# Side-chain changes in a nanobody designed against a MaoC family dehydratase

The target is a MaoC family dehydratase from Erythrobacteraceae, possibly one domain of a larger protein. Its site comprises helical residues (including F38, A58, P61 and R62), a stretch of loop and strand from G66 to N79, and further strand residues such as L117, F119, I135, L137 and Y139.

Target sequence: MTQAIRFDDYAAFDALAARGYAPWGEPVAIEREAVAAFQRVTGAAGDAATIPGLMLQAMLPRLTPGHDWSVTGAKGALNLGSPMIRFDPAVPSGARLQGRSKLSFARPHPKGTLMALDFELREQGCEAPCLTSTIELLYLGEPA

Starting binder, a 112-residue nanobody (VHH): EVQLVESGGGLVQAGGSLRLSCVASGIPFSSWNWAWYRQPPGNERDWVATIIIGITIYADSVKGRFTVSRDNAKNTLYLQMNSLEPEDTATYYCWDQSLGIWGQGTLVTVSS

Backbone model:
């Protein structure tokens, strides 16, 4: 069941932000073959023994579960990028990764609503995350 | 070659359902911002729904009737359309913000 929230309902977004991180997702393996393909596409050298940190970032949509809420009333949404990406420690190829996310904030923007989401990835069985990242989204629209 | 290919369109009676698919090929990573648009006959292309990093977003006209989802293993975007109305008649397009590309479209016709 998905809670529908208008893109300009900041009280509702504040309530979502107060929930903190969702539970960790199901583990997903990133195989050496995939790492090698990423290195070839990006022109990186190496034996694909460890997963590049930027590959972890690029795969966040695959590695993190969806939310139990949706956004309505907007005319579209854009990924504006990431103001922060950190990756440490190194993760071996073949590792099984779990992701989770939380809403950090949503606030007015001249073109609609700016939303920040925080993400973490961890290797299955590890306590500390191997990636932390913030992604900013822009919902386009006129307030009601 | 990088491509988005829509399928699943067709003729359906009002009140019926369809599921559209959009398969992305030719890329080694998951798409981040993936959307459905539609172009009704004689009209401009309108946004329908987006999935962006696990968040689903809907136009008011389809809220509660349409559901966007993705299958990460198949790199496929879905649009489940329920309670279809004649006003939903359009060519439906898949769009990927990361790639800056559109699919070819799939026609949906809803008869009264």
């Amino acid at each position: 069941m998905t809670q529908a929230i208008r893109f300009d309902d900041y009280a509702a977004f504040d309530a979502l932000a107060a929930r903190g991180y969702a539970p960790w997702g199901e583990p997903v393996a990133i195989e050496r073959e995939a790492v090698a393909a990423f290195q070839r596409v990006t022109g990186a050298a190496g034996d694909a023994a460890t997963i590049p940190g930027l590959m972890l970032q690029a795969m966040l949509p695959r590695l993190t579960p969806g939310h139990d809420w949706s956004v309505t009333g907007a005319k579209g949404a854009l990924n504006l990028g990431s103001p922060m990406i950190r990756f440490d420690p190194a993760v071996p190829s073949g590792a099984r990764l779990q992701g989770r996310s939380k809403l950090s904030f949503a606030r007015p923007h001249p073109k609609g609503t700016l939303m920040a989401l925080d993400f973490e990835l961890r290797e299955q069985g590890c306590e500390a995350p191997c990636l932390t990242s913030t992604i900013e989204l822009l919902y386009l629209g006129e307030p009601a | 070659e990088v491509q988005l290919v829509e399928s699943g369109g067709g003729l359906v009676q009002a009140g019926g359902s369809l599921r559209l698919s959009c398969v992305a090929s030719g890329i080694p990573f998951s798409s981040w911002n993936w959307a459905w648009y539609r172009q009704p006959p004689g009209n401009e292309r309108d946004w329908v729904a987006t999935i962006i990093i696990g968040i689903t977003i809907y136009a008011d006209s389809v809220k509660g009737r349409f559901t966007v989802s993705r299958d990460n293993a198949k790199n496929t975007l879905y649009l489940q359309m329920n309670s279809l109305e004649p006003e939903d008649t359009a060519t439906y397009y898949c769009w990927d913000q990361s790639l800056g590309i559109w699919g070819q479209g799939t026609l949906v016709t809803v008869s009264s």

Residues are numbered sequentially along each chain, not by an antibody scheme. All structures and outcomes are computed, and none comes from an experiment. Each design changes the reference, meaning the best binder so far, and is compared with it.

## 1. Y58F

Introducing Y58F into CDR2 leaves predicted affinity essentially unchanged. Binder Y58 forms a backbone-to-backbone hydrogen bond with target V71, whereas F58 only grazes target V71, G73 and A74. Neither that bond nor the tyrosine hydroxyl appears essential here. The starting binder remains the reference.

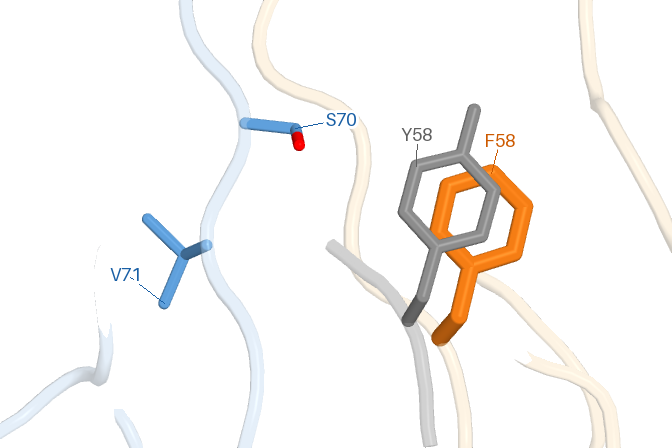
Y58F beside target S70 and V71, with the old side chain gray, the new one orange and target residues blue. These views use one predicted model apiece and draw its polar contacts as dashes; a bond that most other predictions lack is treated as absent in the text.

## 2. Y58S

With Y58S, modelled binding is again about level with the reference. Serine also loses the backbone bond to target V71. Binder I57 gains contact with target A74, while binder W32 loses target N79. The aromatic ring thus seems dispensable, and Y58 is kept.

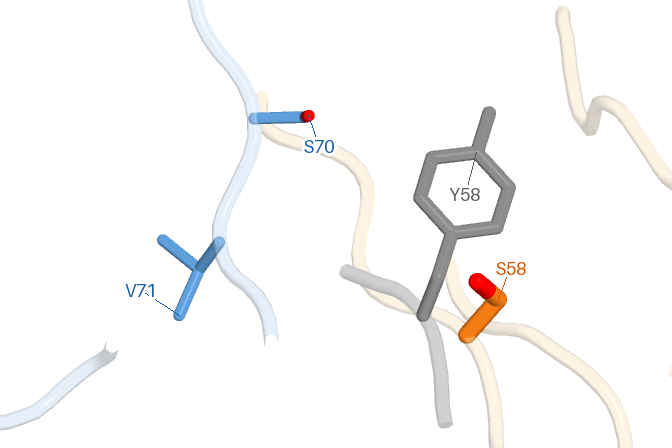
Y58S with target S70 and V71.

## 3. W32F

The W32F variant, altered in CDR1, is predicted to bind better. Tryptophan lies against target Q57, A58, P61, N79 and I135 and hydrogen-bonds to the A58 backbone. Phenylalanine retains only the nonpolar partners A58, P61 and I135. A smaller, purely hydrocarbon ring may sit more comfortably among them, despite making fewer contacts. W32F is carried forward.

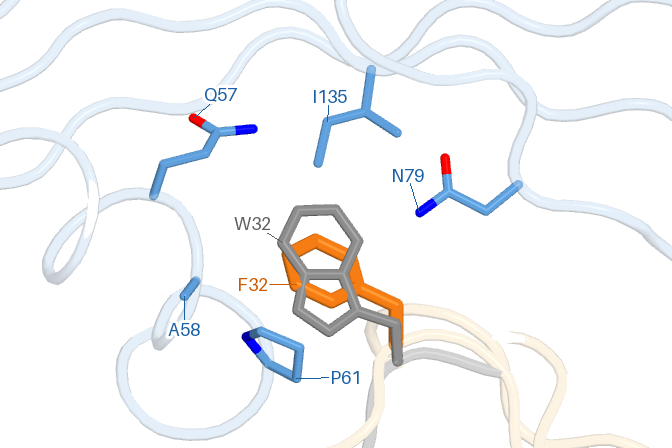
W32F among target Q57, A58, P61, N79 and I135.

## 4. I53L

The I53L design matches the reference in predicted binding. In CDR2, isoleucine rests on target F119 and I135. Leucine keeps both, adds target L117 and L137, and hydrogen-bonds through its backbone to target H67. This hydrophobic patch apparently accepts either isomer, but the extra contacts bring no clear benefit, and I53 stays.

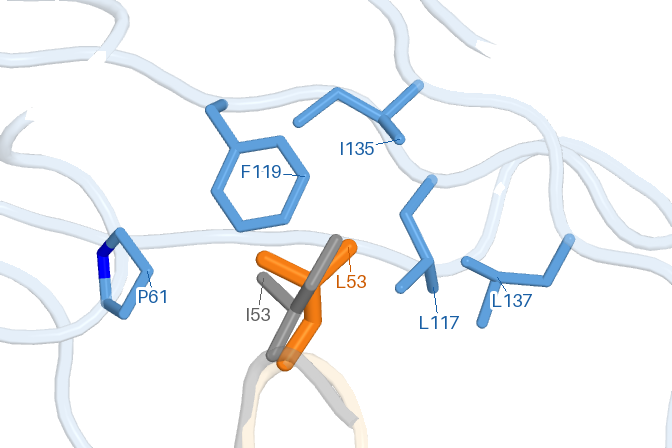
I53L with target P61, L117, F119, I135 and L137.

## 5. P28T

The P28T change seems to do little to computed affinity. The CDR1 proline touches target A37, whereas threonine makes a backbone hydrogen bond to target R62. Binder I53 also reaches target L137. The exchange may be roughly even, and it is not retained.

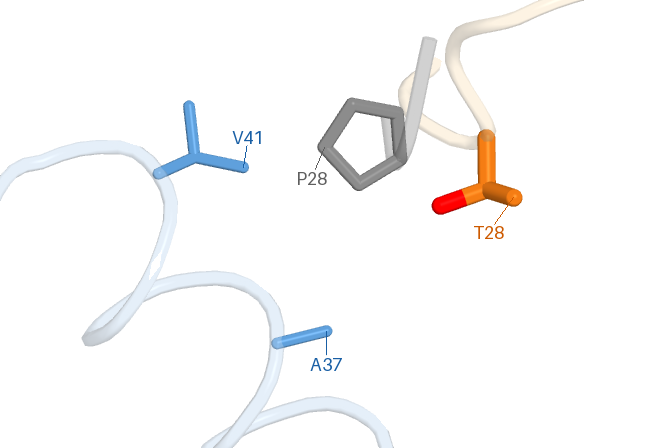
P28T near target A37 and V41.

## 6. Q97E

With Q97E in CDR3, the binder is expected to bind worse. Glutamine lies along target L78 and N79 and hydrogen-bonds to the N79 backbone, while glutamate merely brushes L78. A carboxylate cannot donate a hydrogen bond as the amide can, and is costly to bury beside leucine, which may explain the decline. Binder Y58 and D60 also lose their bonds to the target backbone. Q97 is kept.

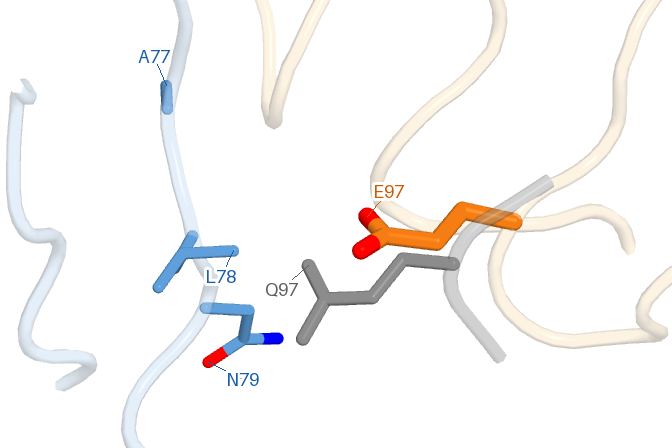
Q97E with target A77, L78 and N79.

## 7. F32L

Introducing F32L lowers predicted affinity. Of the phenylalanine's partners, target A58, P61 and I135, leucine keeps only P61, and binder G54 loses its backbone bond with target H67. Hydrophobicity alone is apparently insufficient, and a flat ring may be needed to span this patch. F32 stays.

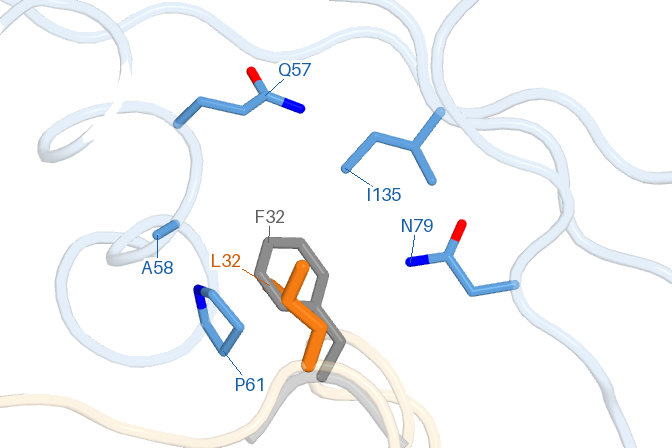
F32L among target Q57, A58, P61, N79 and I135.

## 8. P28Y and Q97G

Together, P28Y and Q97G weaken modelled binding. Binder Y28 gives up target A37 for a glancing contact with target R62, and G97 loses the glutamine's hold on target L78 and N79. Framework W47 also separates from target A74 and G76. The result agrees with a useful role for Q97, but neither change is tested alone, so the cost cannot be assigned. Both are dropped.

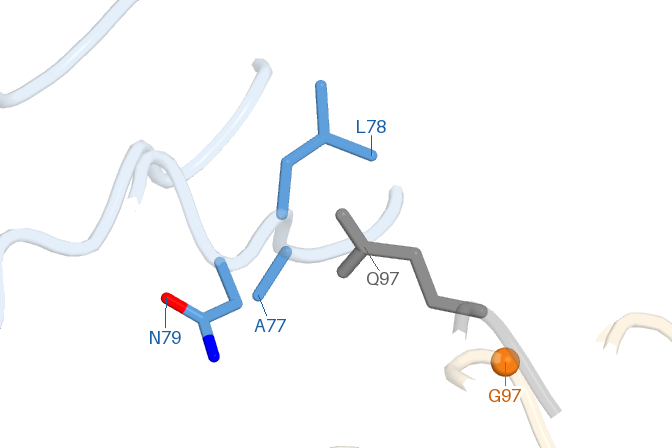
Q97G with target A77, L78 and N79.

## 9. T56E

The T56E variant is predicted to bind better. Both residues at this CDR2 position pair with target V71 backbone to backbone, and glutamate shows no new side-chain contact. Elsewhere, binder I53 gains target L137, binder N72 bonds to the target P61 backbone, and binder I55 loses target L117. These shifts do not clearly explain the improvement. T56E joins W32F in the reference.

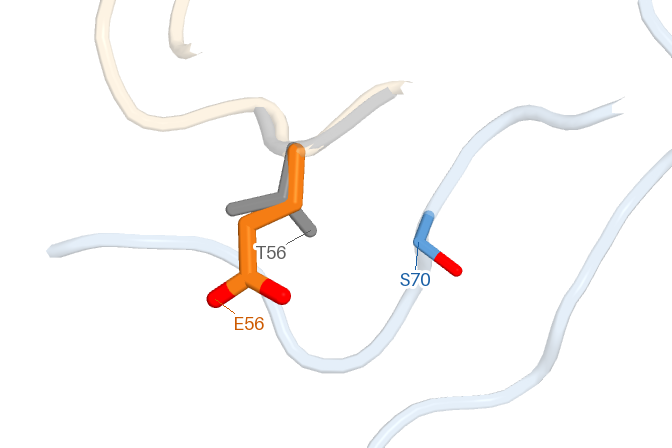
T56E beside target S70.

## 10. I55T

The I55T design falls below the reference in predicted binding. The CDR2 isoleucine sits against target H67 and W69, whereas threonine contacts target S70 and V71. Binder E56 and Y58 both lose their backbone bonds with V71. The smaller, polar residue probably fits the aromatic surface less well and unsettles the neighboring strand pairing. I55 is kept.

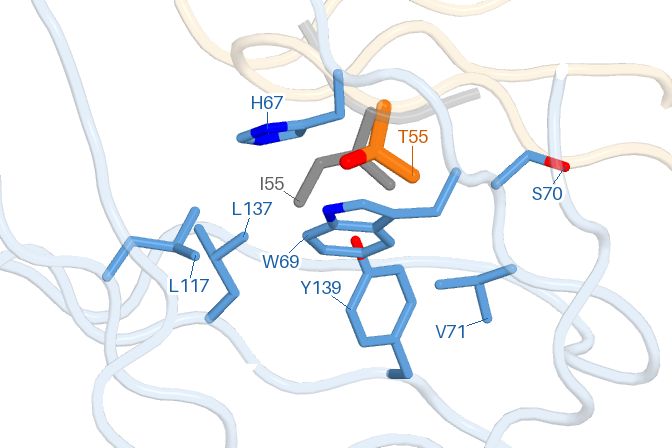
I55T with target H67, W69, S70, V71, L117, L137 and Y139.

## 11. I53T

The I53T change also seems to hurt modelled binding. Isoleucine covers target F119, I135 and L137. Threonine keeps only I135, although its backbone bonds to target H67, and binder S30 loses its contacts with target P61 and R62. Leucine makes the same H67 bond and is tolerated, so the loss of nonpolar bulk is the likelier cause. I53 stays.

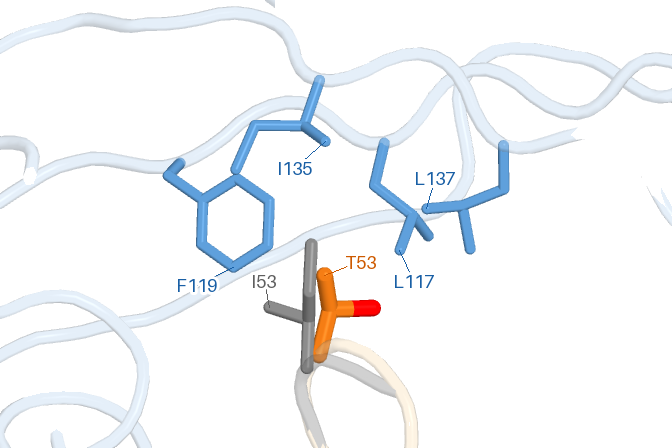
I53T with target L117, F119, I135 and L137.

## 12. I53P

With I53P in place, the binder is expected to bind far worse. No reliable pose emerges, so what becomes of the contacts with target F119, I135 and L137 is unknown. Proline lacks a backbone NH and restricts the chain, and it may distort CDR2 as well as shortening its reach. The change is rejected.

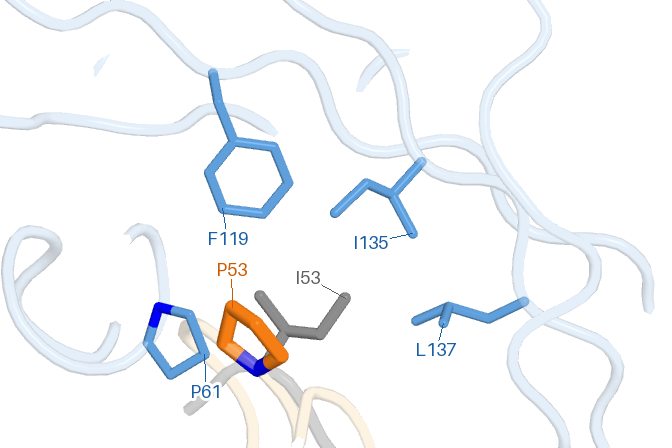
I53P with target P61, F119, I135 and L137.

## 13. I57W

Introducing I57W into CDR2 sharply reduces predicted affinity. Tryptophan keeps the isoleucine's partners, target V71 and Y139, and adds target A77 and L137. However, binder S30 loses target R62, and binder N33 loses its bond to the target A77 backbone. The bulky ring may fit only by displacing the binder, at CDR1's expense. I57 is kept.

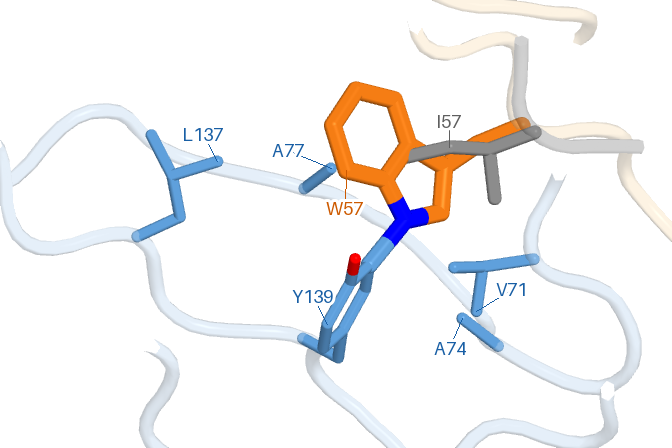
I57W among target V71, A74, A77, L137 and Y139.

## 14. Y58G

Y58G weakens modelled binding. Glycine loses the backbone bond with target V71, only skimming V71 and A74. Binder S30 and N75 lose hydrogen bonds to target R62, and binder K63 leaves target T72. Phenylalanine and serine lose the V71 bond without penalty in an earlier reference, so glycine's flexibility, which can loosen a strand, is a more plausible cause. Y58 stays.

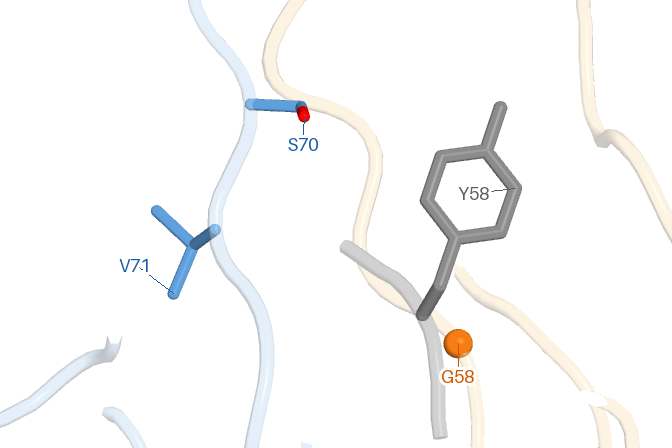
Y58G with target S70 and V71.

## 15. I55F

The I55F variant is predicted to bind far worse. Phenylalanine retains target H67 and W69 and adds target L117, but binder I53 loses target L137 and binder S30 loses target P61 and R62. The ring may be too large to sit here without shifting other contacts. Given the threonine result, this position seems to need both nonpolar character and moderate size. I55 is kept.

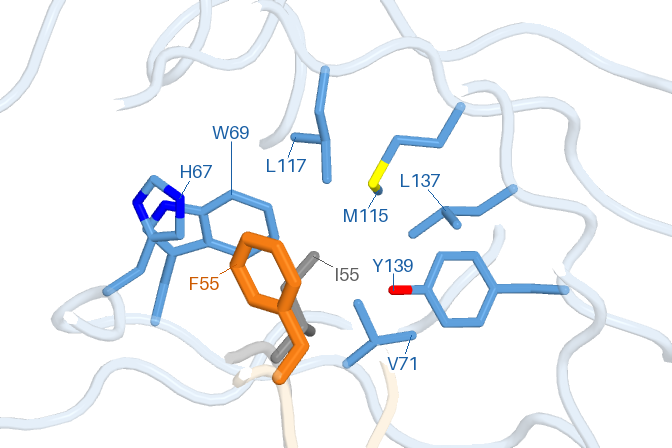
I55F with target H67, W69, V71, M115, L117, L137 and Y139.

## 16. F32H

The F32H design falls far short of the reference in predicted binding and yields no dependable pose. Phenylalanine contacts target A58, P61 and I135, which offer no side-chain partners for histidine's polar nitrogens. With the tryptophan and leucine results, this suggests a preference for a nonpolar ring of intermediate size. F32 stays.

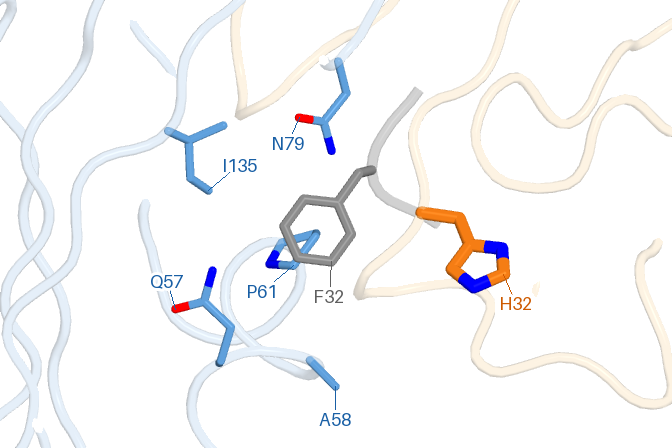
F32H, laid onto the earlier design's pose, with target Q57, A58, P61, N79 and I135.

## 17. F29L and I57V

The paired changes F29L and I57V seem to help greatly, with far better computed binding. In CDR1, leucine only grazes target F38, against which phenylalanine rests. In CDR2, valine keeps target V71 and Y139 and adds A77, while binder Y58 gains a backbone bond with target G73. Binder S30 and N72 lose hydrogen bonds to target R62 and P61, respectively. Smaller side chains may let CDR2 settle closer, but neither change can be credited alone. Both are carried forward.

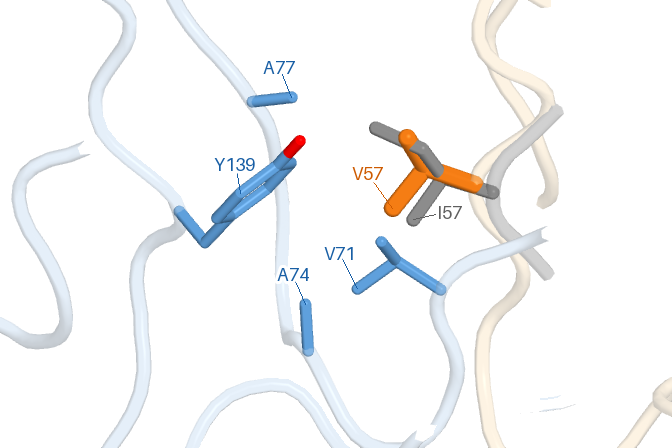
I57V with target V71, A74, A77 and Y139.

## The final design

The best design carries F29L, W32F, T56E and I57V. It is predicted to bind far better than the starting binder, and its interface is modelled with confidence.

Final sequence: EVQLVESGGGLVQAGGSLRLSCVASGIPLSSFNWAWYRQPPGNERDWVATIIIGIEVYADSVKGRFTVSRDNAKNTLYLQMNSLEPEDTATYYCWDQSLGIWGQGTLVTVSS

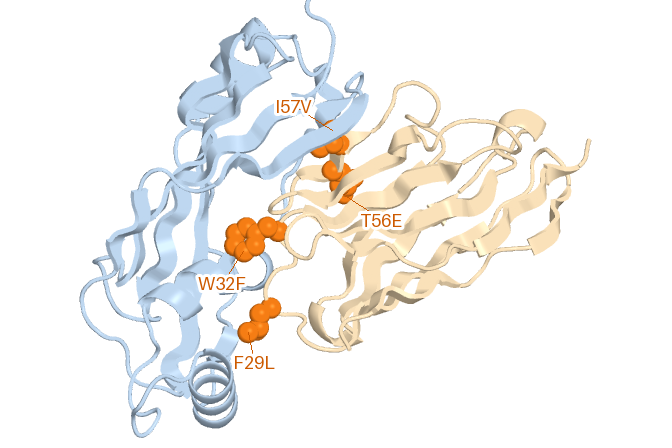
The final complex, with the target pale blue, the binder pale orange and side chains that differ from the start as orange spheres.

## What the predictions favor

The predictions favor an interface built around CDR2. Binder I52, I53, I55 and V57 cover a largely hydrophobic target surface including W69, V71, L78, L117, F119, I135, L137 and Y139, while binder E56 and Y58 pair with the target backbone at V71 and G73. Position 53 suits isoleucine or leucine, 55 suits isoleucine, and 57 suits a compact aliphatic residue. Glutamate is preferred to threonine at 56 for unclear reasons, and 58 tolerates tyrosine, phenylalanine or serine.

Outside CDR2, phenylalanine is favored at binder position 32, against target A58, P61 and I135, and glutamine at 97, against target L78 and N79. Leucine at 29 is supported only together with V57. Binder N33, W47 and D60, the last forming a salt bridge with target R6, also make contacts but are never varied.

The predictions argue against large aromatics at binder positions 55 and 57, threonine at 53 or 55, proline at 53, glycine at 58, leucine or histidine at 32, and glutamate at 97. On this surface, well-matched size and polarity appear to matter more than added contacts.